Engineering a Nanobody Against a DUF2285 Domain

A helical phenylalanine, neighbored by small hydrophobic residues, marked the binding site on a DUF2285 domain-containing protein from Sphingomonadaceae. All structures and binding effects described here were computed, not measured.

Target sequence: MPCTVFEVRRLAPEASVATRYDQQHFVTYARLLSAERAGADWREAASSILLCDVDRDPDGSRQCWESHLARAHWVVGA

Starting nanobody, numbered sequentially along the chain: QVQLQESGGGLVQAGGSLRLSCAASGQTSRIRYMGWFRQAPGKEREFVALIDLGRDSTYYADSVQGRFTISRDNAETTVYLQMNSLKPEDTAVYYCAADSEFLNIMDGKPAYWGQGTQVTVSS

Initially, binder residues Phe47, Tyr59, Phe102 and Met106 lay against the target's Phe26, while binder Arg32 and Arg55 hydrogen-bonded to the backbone within target Trp74–Gly77. Each variant was made from the best design so far, the incumbent. All mutations were in the binder.

Ser57→Thr/Tyr59→Phe/Leu103→Trp was compared with the starting design, and the prediction strongly favored that incumbent. In CDR3, Leu103 had rested on target Ala30 and Leu33, where tryptophan may have been too bulky, but the variant could not be placed reliably.

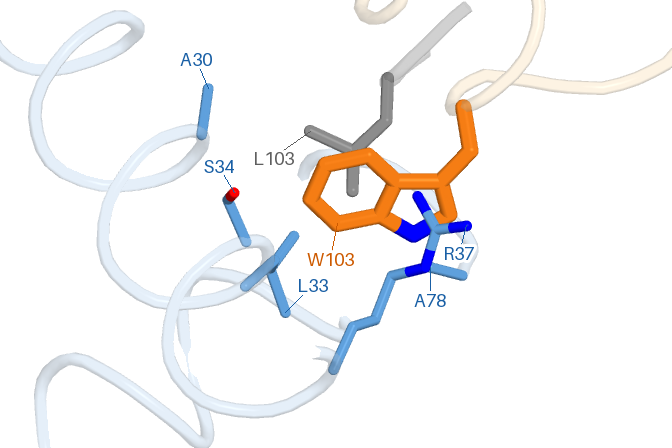
Leu103→Trp near target Ala30 and Leu33, with the old side chain gray, the new one orange and target residues blue. The close-ups each come from a single predicted structure, whose polar contacts are dashed; the text follows the consensus of the predictions, so the two can differ.

For Arg55→Gln/Phe102→Met, the predicted outcome was a large loss of affinity. Arg55 of CDR2 had bonded to the backbone of target Trp74, Val75 and Gly77, and Phe102 had covered target Phe26, Ala30 and Val76. No dependable complex emerged, perhaps because both attachments were disturbed together.

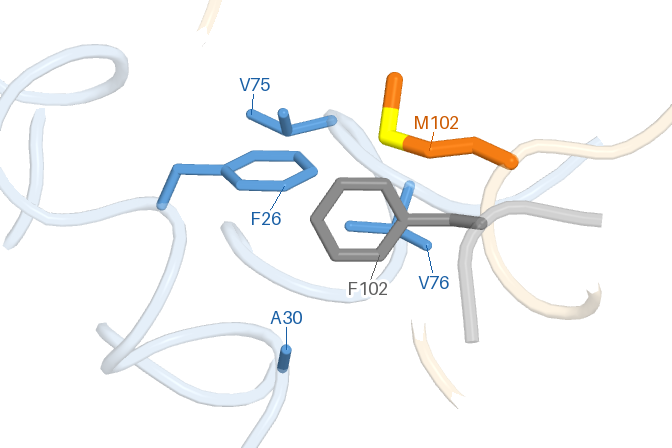
Phe102→Met near target Phe26, Ala30 and Val76.

With Phe102→Trp/Met106→Tyr, the nanobody was expected to bind much less strongly. Both original residues had touched target Phe26 and Ala30. Larger rings may have crowded this shared surface, although their placement remained uncertain.

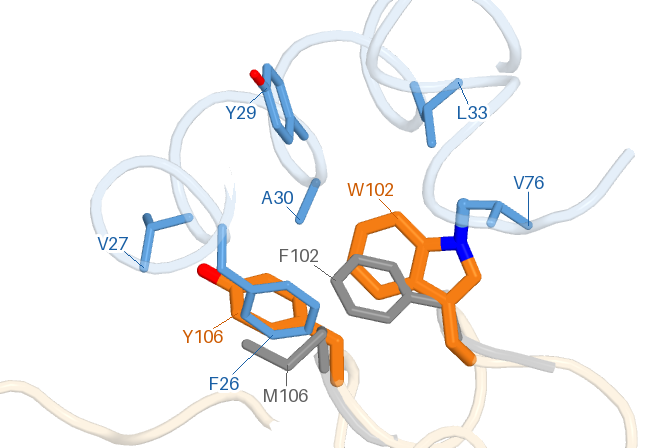
Phe102→Trp/Met106→Tyr near target Phe26 and Ala30.

Modelling of Arg32→Asp/Glu101→Asp indicated severely impaired binding and left the orientation unresolved. Arg32 of CDR1 had bonded to the target's Val75–Gly77 backbone, whereas Glu101 only grazed target Arg37. Aspartate cannot donate hydrogen bonds as arginine does, a plausible cause.

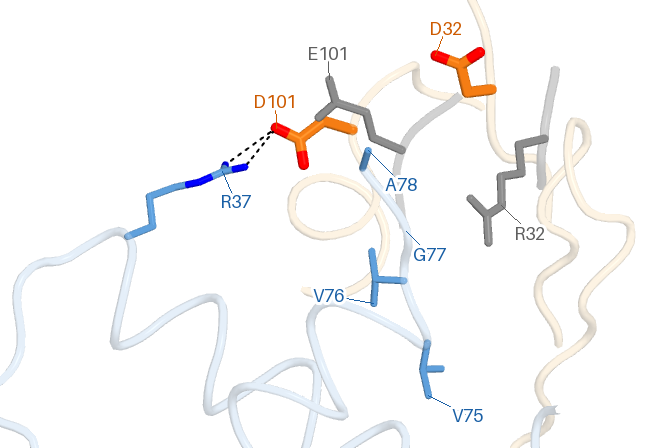
Arg32→Asp/Glu101→Asp near target Arg37 and Val75–Ala78.

Asp52→Glu/Arg55→Tyr greatly weakened predicted binding, with no trustworthy arrangement of the chains. Asp52 had scarcely reached target Val75. Tyrosine could probably not reproduce the backbone bonds of Arg55, and glutamate kept a charge beside a nonpolar surface.

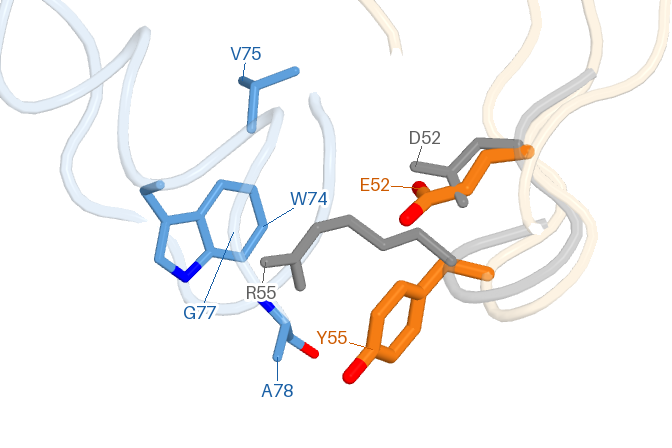
Asp52→Glu/Arg55→Tyr, overlaid on the earlier pose, near target Trp74 and Val75.

Following Tyr59→Phe/Leu103→Ile, computed binding was far weaker. Residue 59 exchanged target Gln23 for Val75 while keeping Phe26, and residue 103 slid from target Ala30 toward Ser34 and Arg37. Binder Tyr33 gained a bond to the target's Val76 backbone, but binder Arg32 lost those to Val75 and Val76, and Thr58 its bond to Gln23. Even conservative mutations thus rearranged the modelled interface.

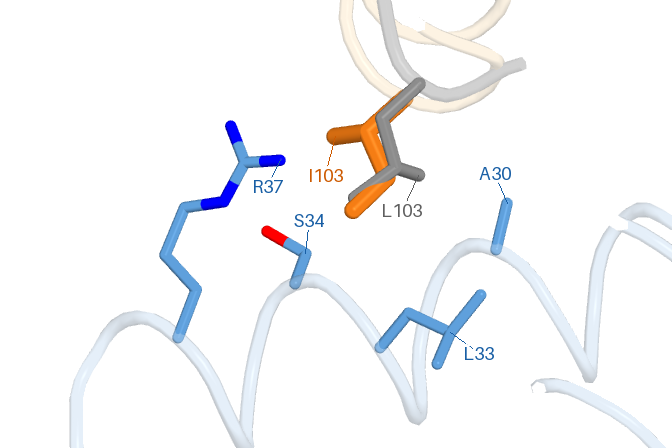
Leu103→Ile near target Ala30, Leu33, Ser34 and Arg37.

Between Tyr59→Phe/Phe102→Ala and the incumbent, the predicted advantage lay heavily with the incumbent. Alanine removed the ring that had covered target Phe26, Ala30 and Val76, presumably leaving a gap. The variant's position was too uncertain to confirm this.

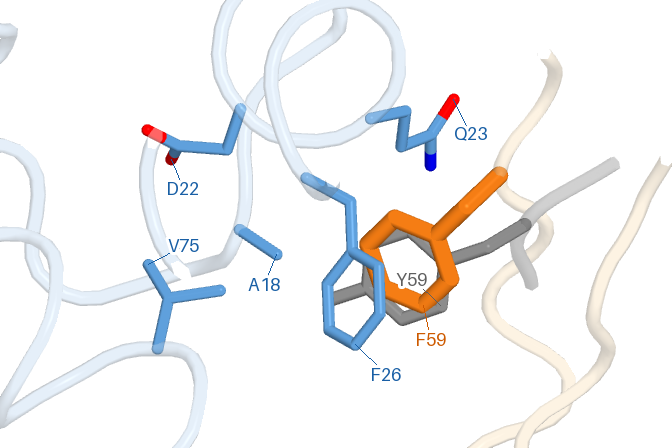
Tyr59→Phe near target Gln23 and Phe26.

Asp52→Ile/Ser57→Phe brought a predicted gain of affinity and became the incumbent. Both CDR2 positions had been marginal contacts. Now Ile52 met target Phe26 and Val76, and Phe57 spread across target Ala18, Asp22, Gln23, Phe26 and Val75, suggesting a benefit from burying nonpolar surface. The nanobody shifted: its Leu50 replaced Phe47 against Phe26, its Tyr33 bonded to the Val76 backbone, and its Arg32 released Val75 and Val76.

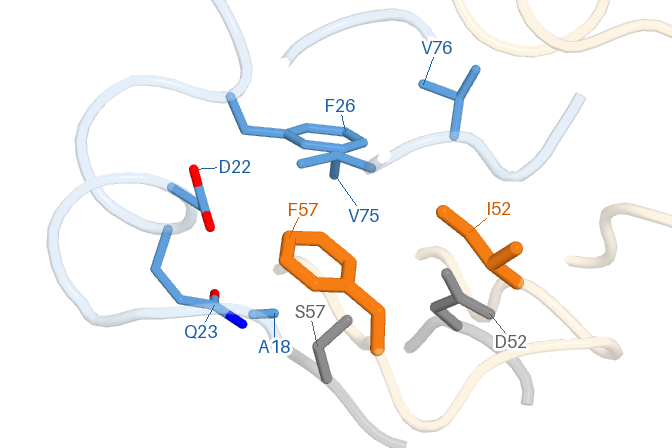
Asp52→Ile/Ser57→Phe near target Ala18, Phe26, Val75 and Val76.

Carrying Tyr33→Lys/Phe102→Val, this new incumbent was expected to bind far less strongly. The backbone bond from residue 33 moved from target Val76 to Ala78. Valine kept target Phe26 and Val76 but missed Ala30 and Leu33, apparently being too short to span the patch.

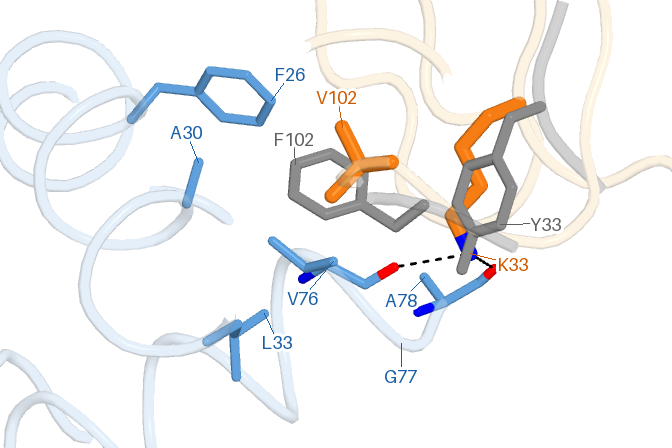
Tyr33→Lys/Phe102→Val near target Phe26, Val76 and Ala78.

The model for Tyr33→Lys/Arg55→Met showed greatly impaired binding. Lys33 preserved the bond to target Val76. Met55 still lay against target Trp74 and Val75 but could not bond to their backbone, suggesting that nonpolar contact alone was insufficient there.

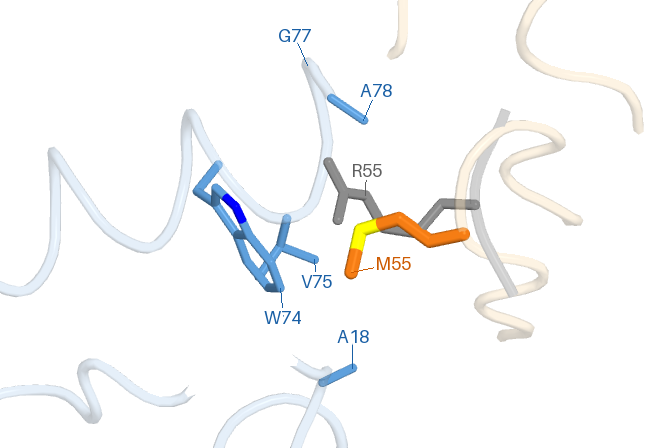
Arg55→Met near target Trp74 and Val75.

Arg55→Met/Tyr59→Leu sharply weakened predicted binding. The pair removed the arginine that bonded to target Trp74 and Val75 and a ring adjoining target Phe26. Without a credible complex, their effects could not be distinguished.

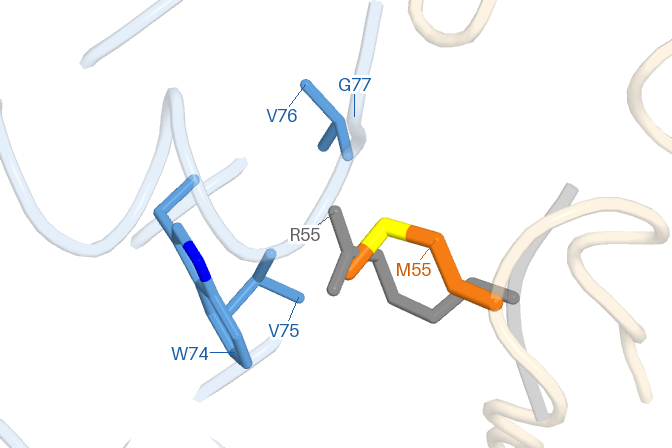
Arg55→Met near target Trp74–Gly77.

After Ser100→Asp/Glu101→Asp/Asp107→Gly in CDR3, modelled binding was stronger, and all three mutations were retained. The salt bridge to target Arg37 passed from Asp107 to Asp101, while residue 100 made no persistent contact before or after. The new pairing may have had better geometry, but the contacts alone did not explain the gain.

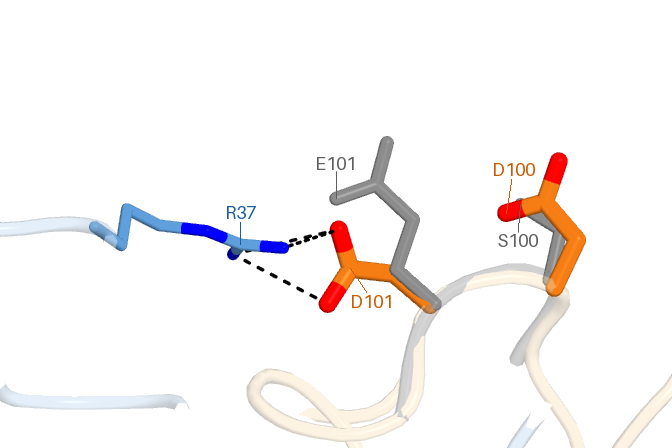
Ser100→Asp/Glu101→Asp near target Arg37.

Set against the incumbent, Gly54→Arg/Asn104→Arg held the predicted advantage and replaced it. Gly54 had made no lasting contact, whereas Arg54 lay against target Gly77 and bonded to its backbone, and binder Ile52 also reached Val75. Residue 104 lost its faint contact with target Arg37, so Arg54 seemed the likelier contributor, although it was not tested alone.

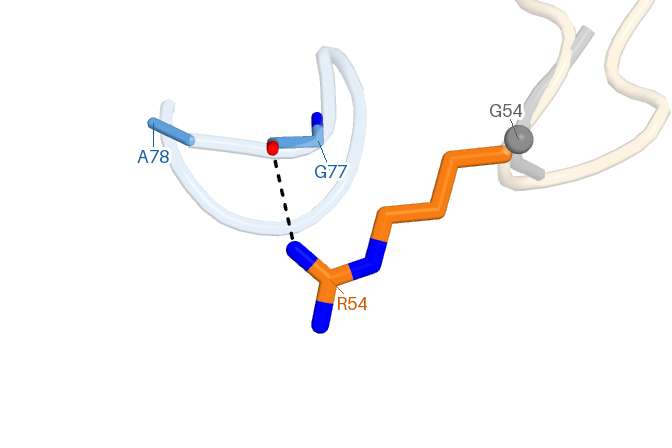
Gly54→Arg near target Gly77 and Ala78.

The computed result of Tyr33→Lys/Asp101→Ile/Phe102→Tyr was a large loss of affinity. Lys33 kept the bond to target Val76, but Ile101 could not pair with Arg37, and Tyr102 left the nonpolar patch, possibly because its hydroxyl resisted burial. The nanobody moved, and its Arg54 lost the bond to Gly77.

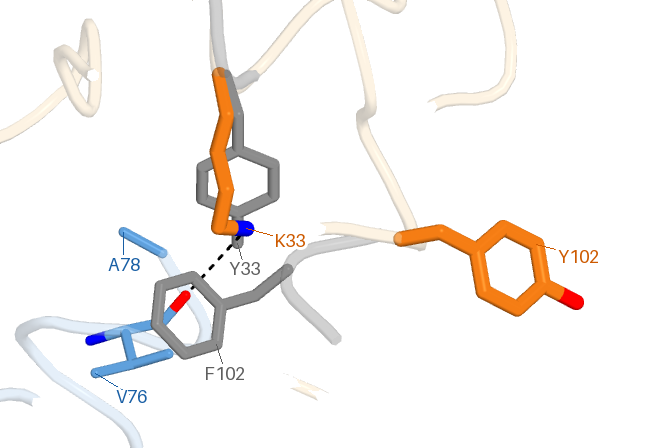
Tyr33→Lys/Phe102→Tyr near target Val76 and Ala78, with the old binder overlaid on the new pose.

With Tyr59→Thr/Met106→Leu, the nanobody was expected to bind about as strongly, and the incumbent stayed. Thr59 still touched target Phe26, and Leu106 engaged it more fully than methionine had, while binder Leu50 withdrew. These changes may have offset one another.

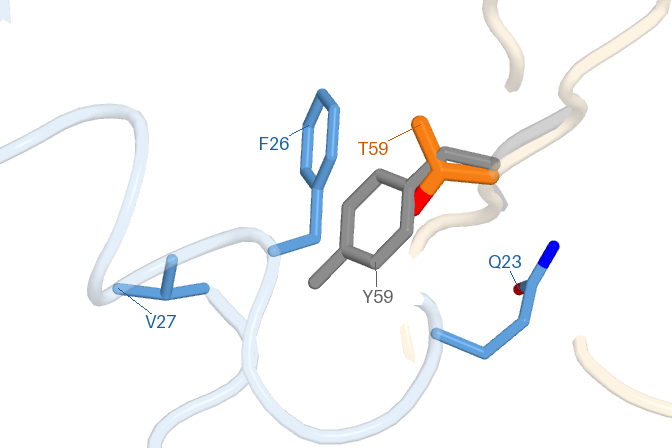
Tyr59→Thr near target Gln23, Phe26 and Val27.

Calculations for Leu50→Tyr/Tyr59→Trp indicated impaired binding. Trp59 reached target Gln23 as well as Phe26, but Tyr50 lacked leucine's contact with Phe26. Two enlarged side chains may not have fitted around the same ring.

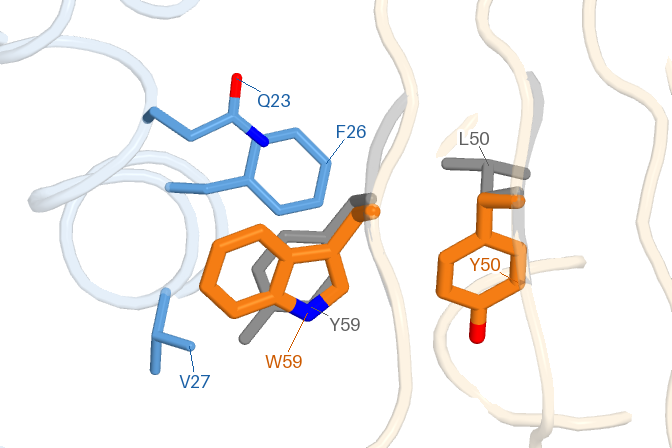
Leu50→Tyr/Tyr59→Trp near target Gln23 and Phe26.

Tyr33→Phe/Leu50→Asp/Phe57→Trp weakened predicted binding substantially. Trp57 kept the same target partners, but Phe33 lacked the hydroxyl to bond to target Val76, and Asp50 abandoned Phe26, a poor neighbor for a charge. Binder Arg54 also lost its bond to Gly77, and binder Arg104 approached the like-charged target Arg37.

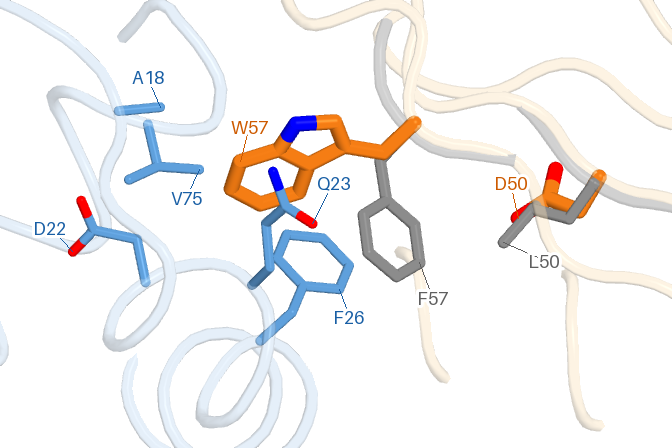
Leu50→Asp/Phe57→Trp near target Ala18, Phe26 and Val75, with the old binder overlaid on the new pose.

Following Arg32→Met/Tyr59→Met/Leu103→Val, modelled binding was much weaker. Residue 32 remained peripheral and the other two kept their target partners, so local contacts explained little. Elsewhere, binder Leu50 and Ile52 left target Phe26 as Phe47 returned to it, and Arg54 lost its bond to Gly77.

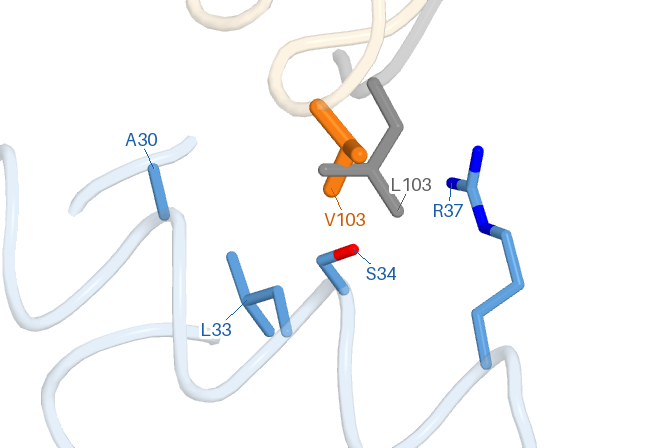
Leu103→Val near target Leu33, Ser34 and Arg37.

The best design overall carried Asp52→Ile/Gly54→Arg/Ser57→Phe/Ser100→Asp/Glu101→Asp/Asn104→Arg/Asp107→Gly. It was predicted to bind far better than the starting nanobody, through a confidently modelled interface.

Final sequence: QVQLQESGGGLVQAGGSLRLSCAASGQTSRIRYMGWFRQAPGKEREFVALIILRRDFTYYADSVQGRFTISRDNAETTVYLQMNSLKPEDTAVYYCAADDDFLRIMGGKPAYWGQGTQVTVSS

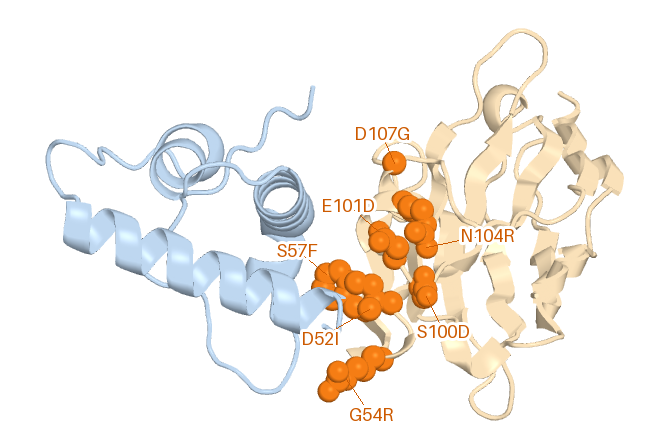
The final complex, with the target pale blue, the binder pale orange and side chains that differ from the start as orange spheres.

For this target, the predictions favored a hydrophobic cluster around its Phe26 and neighboring valines, built from binder Leu50, Ile52, Phe57 and Phe102, with Leu103 against target Leu33. At one edge, they favored hydrogen-bond donors facing the target backbone: binder Tyr33 at Val76, Arg54 at Gly77 and Arg55 at Trp74. At the other, they favored an acidic residue, Asp101, opposite target Arg37. Binder Tyr59 also touched Phe26, although threonine was tolerated there alongside Leu106.

The predictions disfavored replacing binder Tyr33, Arg55, Phe102 or Leu103, and putting a charge or a bulky ring at position 50. Because mutations always came in groups, these preferences were inferred from combinations rather than established for single residues.